Side-chain replacements in a nanobody against an RNase H type-1 domain-containing protein

The target is an RNase H type-1 domain-containing protein from Platanthera zijinensis.

Target sequence: MENINCSTVFPSTRYWGTNRPDRPSLSIFWCPPPLDWIKINVDGVVFPNNCAGIGVVVRNHRGDVQLVVGSGFLHWDPGQVELAALRSLRRLLSPDMLAAKCVIIEGDCKNVLEFCRTSMHRATWSDANFMAEDLSFLAELNQVMFRHIPREANRLADFCAKFGSTNDFV

Starting nanobody, numbered sequentially along the chain: QVQLVESGGGLVQAGGSLRLSCVVSGSISDDVAMGWYRQAPGKQRELVAAILDEEIKIYVDSVKGRFTISKDNAKKTVYLQMNSLKPEDTADYFCNLYDFERGNAVVWGQGTQVTVSS

A model of the two together, with the target as the first chain:
Amino acid sequence: MENINCSTVFPSTRYWGTNRPDRPSLSIFWCPPPLDWIKINVDGVVFPNNCAGIGVVVRNHRGDVQLVVGSGFLHWDPGQVELAALRSLRRLLSPDMLAAKCVIIEGDCKNVLEFCRTSMHRATWSDANFMAEDLSFLAELNQVMFRHIPREANRLADFCAKFGSTNDFV
Amino acid sequence: QVQLVESGGGLVQAGGSLRLSCVVSGSISDDVAMGWYRQAPGKQRELVAAILDEEIKIYVDSVKGRFTISKDNAKKTVYLQMNSLKPEDTADYFCNLYDFERGNAVVWGQGTQVTVSS
Repeated sequence: MENINCSTVFPSTRYWGTNRPDRPSLSIFWCPPPLDWIKINVDGVVFPNNCAGIGVVVRNHRGDVQLVVGSGFLHWDPGQVELAALRSLRRLLSPDMLAAKCVIIEGDCKNVLEFCRTSMHRATWSDANFMAEDLSFLAELNQVMFRHIPREANRLADFCAKFGSTNDFV
Repeated sequence: QVQLVESGGGLVQAGGSLRLSCVVSGSISDDVAMGWYRQAPGKQRELVAAILDEEIKIYVDSVKGRFTISKDNAKKTVYLQMNSLKPEDTADYFCNLYDFERGNAVVWGQGTQVTVSS
């Protein structure tokens, strides 16, 4: 029940938006978190004209969407844009979300997630002091896990980021 | 040349329902994303719902639970089922088609008016 192995624990995720899964599939899919946990998927996109967007999706153990956010701005660096999606969680998480037993944060940029994992416990350092302050709220969660996932498993957050690049929405 | 034609708007009492349709004509791939936007008089156009496929849909908070977006690839049609309509839903409703390679390259329809009377 506290197992987060998507391929063996949550086979019912194959029914989301499809009614014809009778062919073999090698695709990676998103899996819901355990009961009393939440899962947060983040993504950032940058287009050739430097239109950028971030997407954030919060889902519960049934896969019910509790929050979707898209937001746009100008930026050239995809890594910084994805990091901006993680920073946005400071203003987006409700008290109920902060009280979850565990928050799983997923994204498709491994380096950004590793930076966040190592930086959330650093209160001060000169070159990254602003970023550490932006991420210190994550240490207030009961438990947090960062998971690097394939882009194919992050489709809803990617969709939110793309639409966020055109118009902000909550 | 791709064209989008919306239909299904009209006048409805609060609490009522409408179903909007957006028919795509021209040659498109099955992988295009489509959205519904609305614009009330004097306001900016805002996203209402978007769909890539039956697994990937988004709704803004103001319509979640009341509106349902769906797609019929065989008919090249996107639907917006609007239930429990409120006077605040009064607007011109537009569908669009997204080109993710450009991020802002869209094809827009001409719109269909929805008026919800109290």

All structures and effects on binding described here are computed, and none has been measured.

The first trial makes I51M/E55W/I58L in the nanobody's CDR2. I51 grazes target F159, E55 forms a salt bridge with target R155, and I58 rests on target F159, C160 and F169. The modelled interface deteriorates sharply, leaving no reliable binding geometry. Reshaping the hydrophobic contact at 58 or adding bulk at 55 could be responsible. The starting design remains the parent sequence, on which trials are built until one betters it.

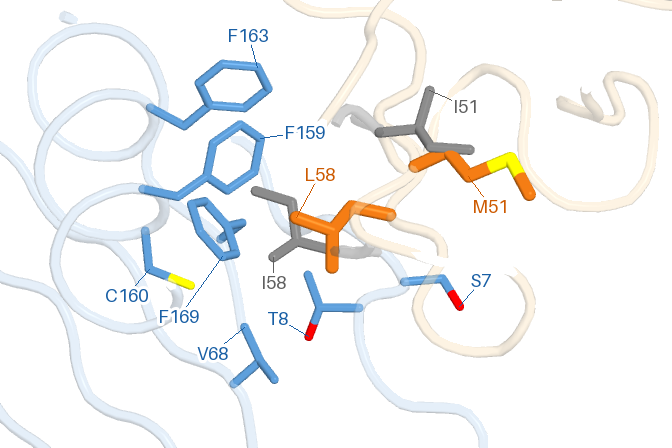
I58L and I51M near target F159, C160 and F169, with old side chains gray, new ones orange and target residues blue. Dashes in these pictures mark polar contacts in a single prediction; the text follows the consensus of the predictions, so the two can differ.

R102Y/G103T alters two CDR3 residues that have no lasting contact with the target. The pair is predicted to be severely damaging, and the nanobody cannot be placed with confidence. Lost contacts do not explain this, though the loop's conformation may be affected.

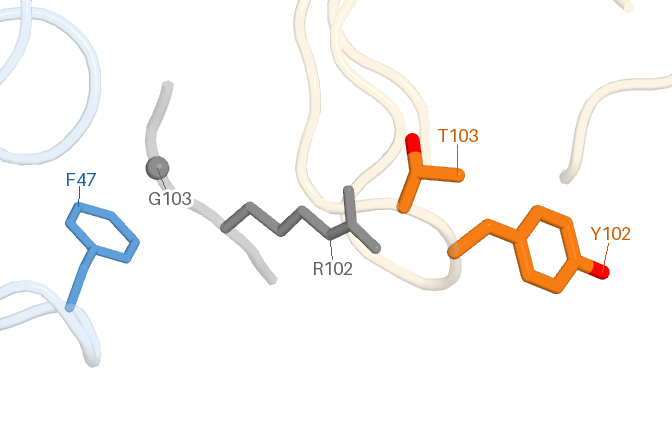
R102Y and G103T laid onto the parent's pose, beside target F47.

In E54Y/E55W/F100Y, E54 has no steady partner, E55 pairs with target R155, and F100 in CDR3 lies against target F159, K162 and F163. The modelled interface deteriorates greatly, with no dependable pose. Exchanging two acids for large rings near a target arginine may be the cause.

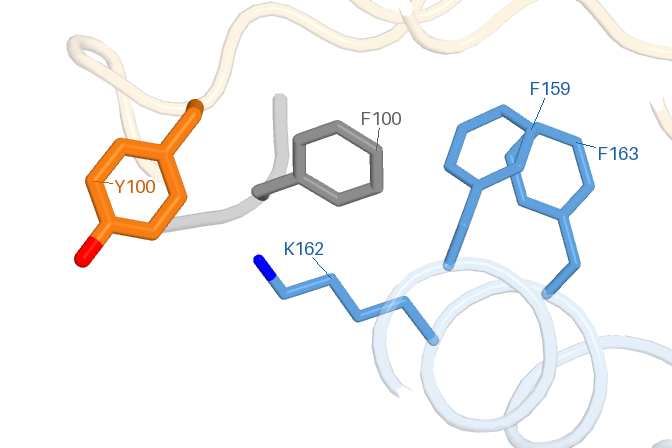
F100Y superposed on the parent's pose, with target F159, K162 and F163.

The next trial is L52N/I56L/F100Y. All three original residues touch target F159, with I56 also reaching the target's R155 and L156, and F100 its K162 and F163. The modelled interface improves, and this variant becomes the parent sequence. In a shifted pose, N52 stays on F159, Y100 meets F159 and K162, and L56 spans target V65, V68, L156 and F159. Binder E54 takes over the R155 salt bridge from E55, and binder K64 gains a hydrogen bond to the backbone of target V170. Leucine's wider hydrophobic reach plausibly helps, although no replacement is tested alone.

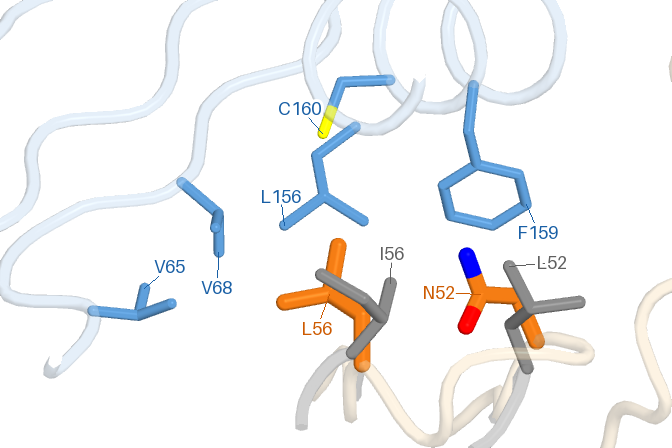
I56L and L52N among target V65, V68, L156 and F159, with the old binder laid onto the new pose.

Y100H/R102H replaces the tyrosine lying on target F159 and K162 and an arginine that brushes target F47. The prediction is one of heavy damage, without a credible bound arrangement. The smaller, more polar histidine may cover the target helix poorly at 100.

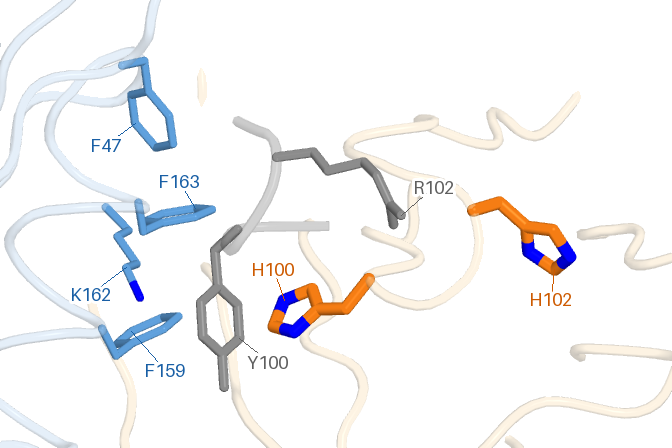
Y100H and R102H on the parent's pose, near target F47, F159 and K162.

D30Y/Y100D/R102T changes the same two positions along with D30 in CDR1, which forms a salt bridge with target R20. The modelled interface deteriorates so far that new contacts cannot be assigned. Removing an ion pair and setting a carboxylate against target F159 are both plausible costs.

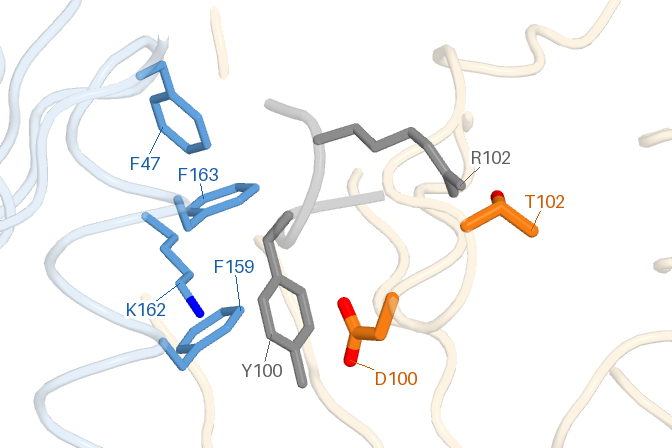
Y100D and R102T overlaid on the parent's pose, with target F47, F159 and K162.

E55H/E101W removes two acids. E55 now lacks a steady partner, whereas E101 in CDR3 pairs with target K162 while sitting near the like-charged target D158. These replacements are predicted to be very damaging, and no trustworthy pose emerges. Any relief of repulsion seems outweighed, perhaps by the lost salt bridge or the added bulk.

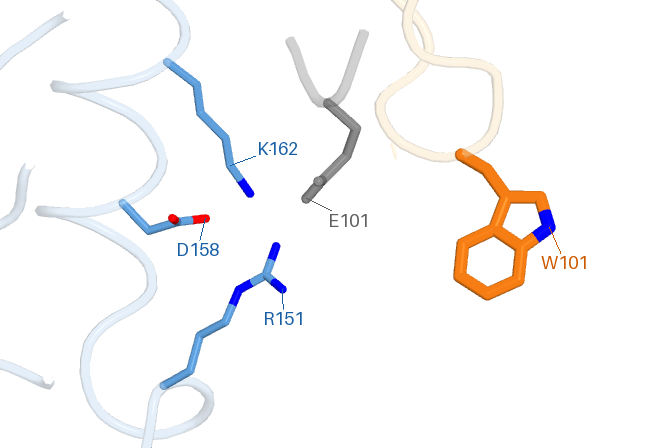
E101W placed on the parent's pose, near target R151, D158 and K162.

E55K/L56I/Y100L reverses the charge at the unengaged position 55, and alters both L56, on target V65, V68, L156 and F159, and Y100, on target F159 and K162. A large deterioration of the modelled interface follows. The binder moves, K55 finds no partner, I56 retains only L156, and L100 only F159. Isoleucine branches closer to the backbone than leucine, which may keep it from reaching the two valines.

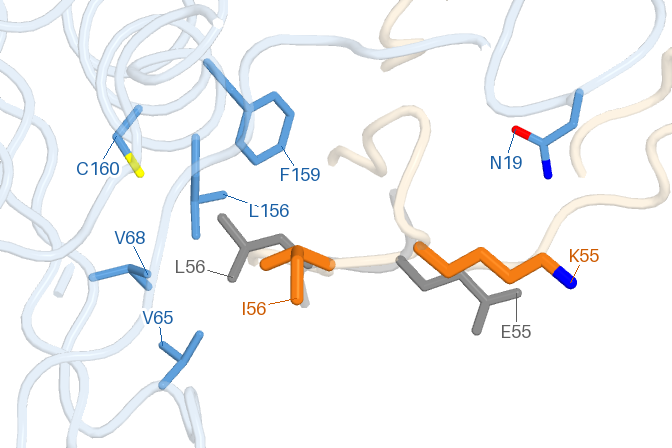
L56I and E55K with target V65, V68, L156 and F159.

In E54Q/I58N/R102G, the outgoing E54 pairs with target R155 and touches L156, I58 lies on target F159 and F169, and R102 skims target F47. The combination is predicted to be highly damaging, leaving the binding mode uncertain. It probably suffers from neutralizing a salt bridge and putting a polar amide among aromatic rings.

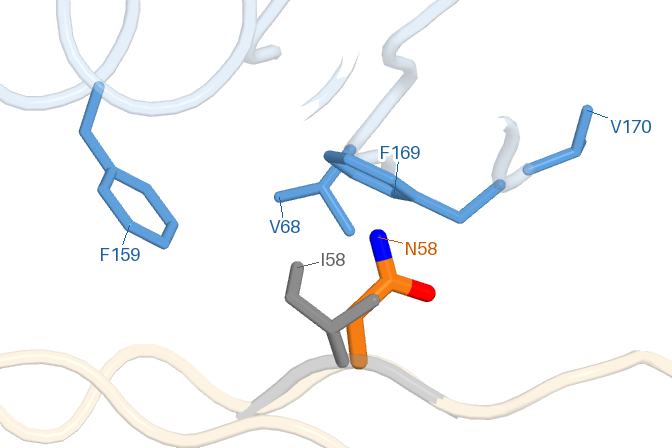
I58N laid onto the parent's pose, with target V68, F159 and F169.

D53E/E55L/G103V lengthens a CDR2 acid paired with target R155, and replaces the free E55 and a glycine that lightly touches target F47 and T166. The modelled interface deteriorates markedly. E53 keeps the salt bridge, but L55 and V103 make no stable contact, the pose shifts, and binder Y98 loses its hydrogen bond to T166. A side chain at 103 may disturb CDR3, as G103T also suggests.

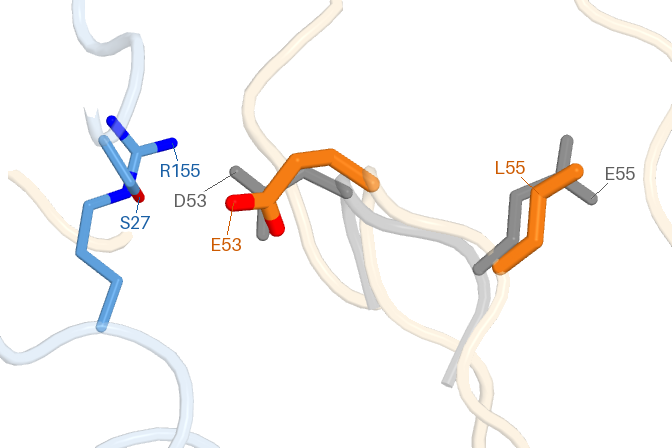
D53E and E55L near target S27 and R155, with the old binder laid onto the new pose.

A50S/Y100I/R102T involves a CDR2 alanine against target F163, the tyrosine on target F159 and K162, and the arginine at the edge of target F47. It is predicted to be damaging, though less so than the preceding trial. Each new residue keeps its predecessor's partners, so the contacts offer no explanation.

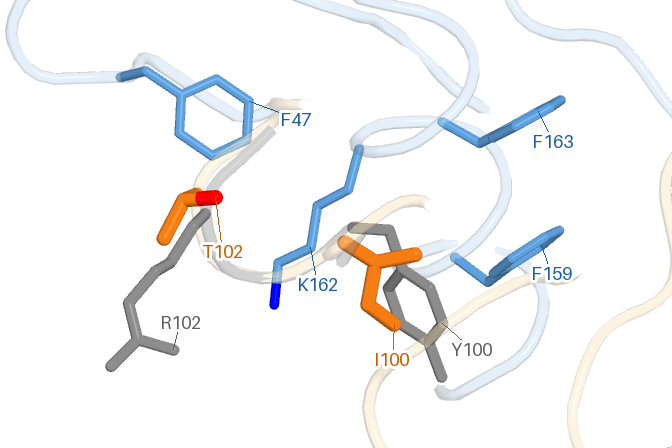
Y100I and R102T with target F47, F159, K162 and F163.

Y98G/Y100D/R102N again changes the residues facing target F159, K162 and F47, together with Y98 in CDR3, which rests on target F163 and hydrogen-bonds to T166. Here the modelled interface deteriorates severely, with no reliable placement. Losing both rings likely strips away much of the loop's cover for the target helix.

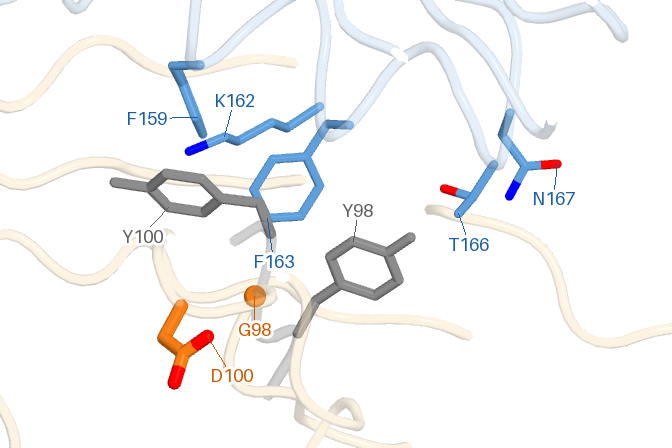
Y98G and Y100D with target F159, K162, F163 and T166.

D53Q/Y98L/G103M replaces the acid paired with target R155, the tyrosine on target F163 and T166, and the glycine beside target F47 and T166. The set is predicted to be damaging. Q53 and M103 have no steady partners, and L98 meets target K162 instead. As the pose shifts, binder E54 also loses R155, and framework Y37 trades its hydrogen bond to target N167 for packing on F163 and T166. The loss of both CDR2 salt bridges is a likely contributor.

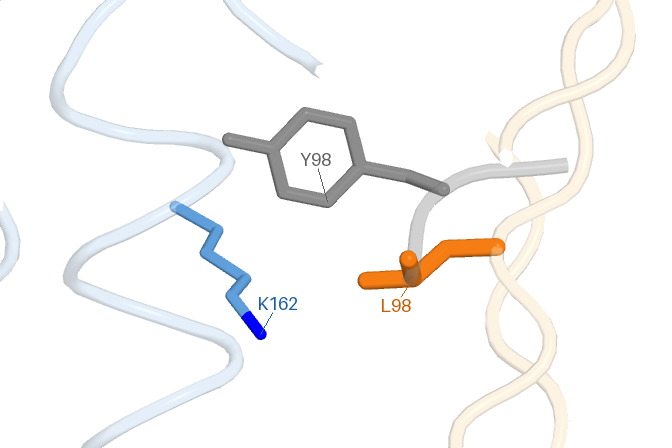
Y98L beside target K162, with the old binder laid onto the new pose.

E55G/Y98I removes the unpaired CDR2 acid and exchanges the tyrosine that contacts target F163 and T166. This pair is predicted to be advantageous and is carried into the parent sequence. G55 has no steady contact, while I98 holds F163 without the hydrogen bond. In the adjusted pose, binder N104 reaches target F47, and binder D31 pairs with target K162, albeit near the like charge of D158. Glycine may ease the CDR2 turn, or isoleucine may fit F163 more compactly; the trial cannot separate the two.

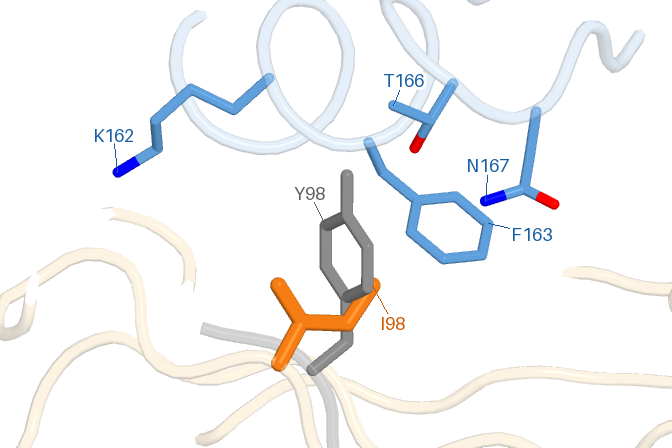
Y98I with target K162, F163, T166 and N167.

I98Y/Y100W enlarges both the isoleucine on target F163 and the tyrosine on target F159 and K162. The modelled interface deteriorates steeply. Yet Y98 keeps F163 and hydrogen-bonds to target N167, and W100 spreads over target F47, F159, K162 and F163. These contacts do not account for the result, although binder A33 loses F163, which might reflect crowding by the larger rings.

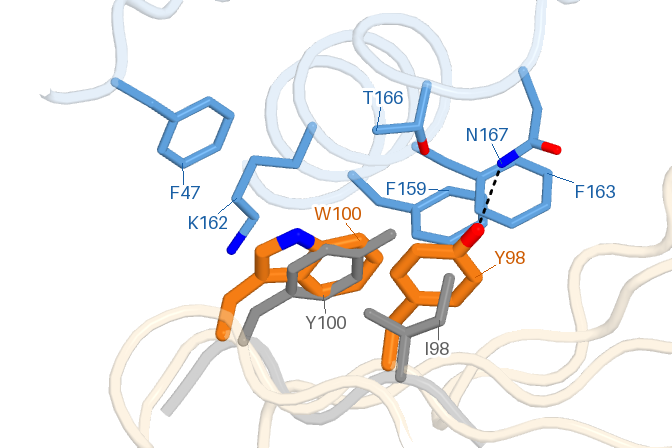
Y100W and I98Y among target F47, F159, K162, F163 and N167.

D30Y/E54Q replaces D30, now without a stable partner, and E54, which lies against target R155 in a salt bridge. The change is predicted to be strongly damaging. Y30 settles on target R20 and Q54 on target L156, while the binder shifts, its D31 switching from target K162 to R155 and its A33 leaving target F163. The charge at 54 may help hold the pose, though the tyrosine could share the blame.

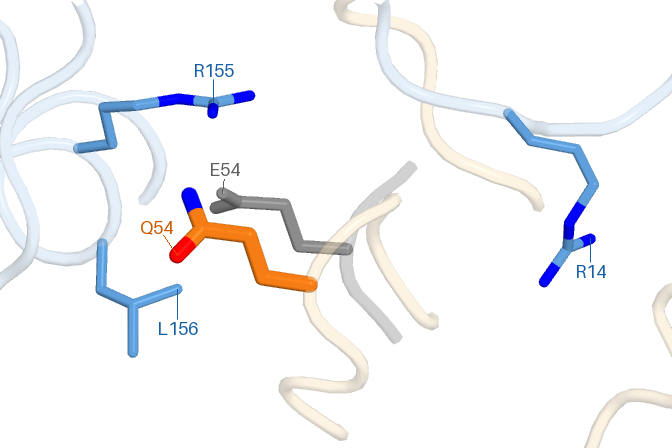
E54Q with target R14, R155 and L156.

The best design overall carries L52N/E55G/I56L/Y98I/F100Y. Its interface is modelled with confidence and is predicted to be far better than that of the starting nanobody.

Final sequence: QVQLVESGGGLVQAGGSLRLSCVVSGSISDDVAMGWYRQAPGKQRELVAAINDEGLKIYVDSVKGRFTISKDNAKKTVYLQMNSLKPEDTADYFCNLIDYERGNAVVWGQGTQVTVSS

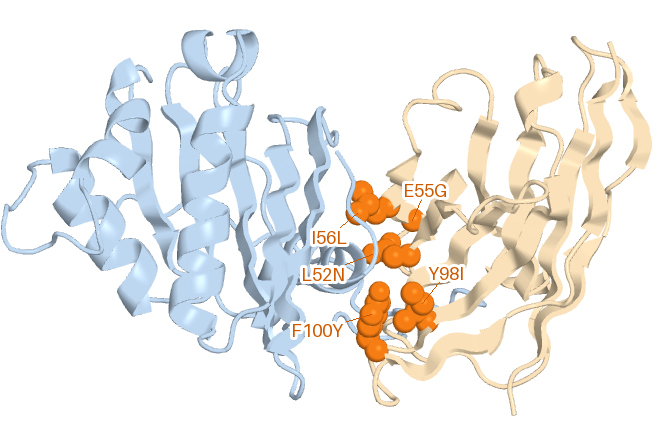
The final complex, with the target pale blue, the binder pale orange and side chains that differ from the start as orange spheres.

The predictions favor a binder that covers the target's helical F159 and F163 with closely fitting side chains and meets the flanking R155 and K162 with acids. On the binder, this means leucine at 56 reaching target V65, V68, L156 and F159, isoleucines at 58 and 98 against F163, and tyrosine at 100 across F159 and K162. Binder A33, L47, A50 and N52 complete the packing, D53 and E54 pair with R155, and D31 pairs with K162, while framework Y37 and K64 hydrogen-bond to target N167 and the V170 backbone.

Because the replacements always come in groups, preferences at single positions remain inferences. With that caveat, the predictions favor glycine at 55 and 103 and retaining E101 and R102. They disfavor neutralizing 53 or 54, placing bulky residues at 55, making 58 polar, and exchanging Y100 for smaller, charged or larger side chains, even where the exchange adds contacts.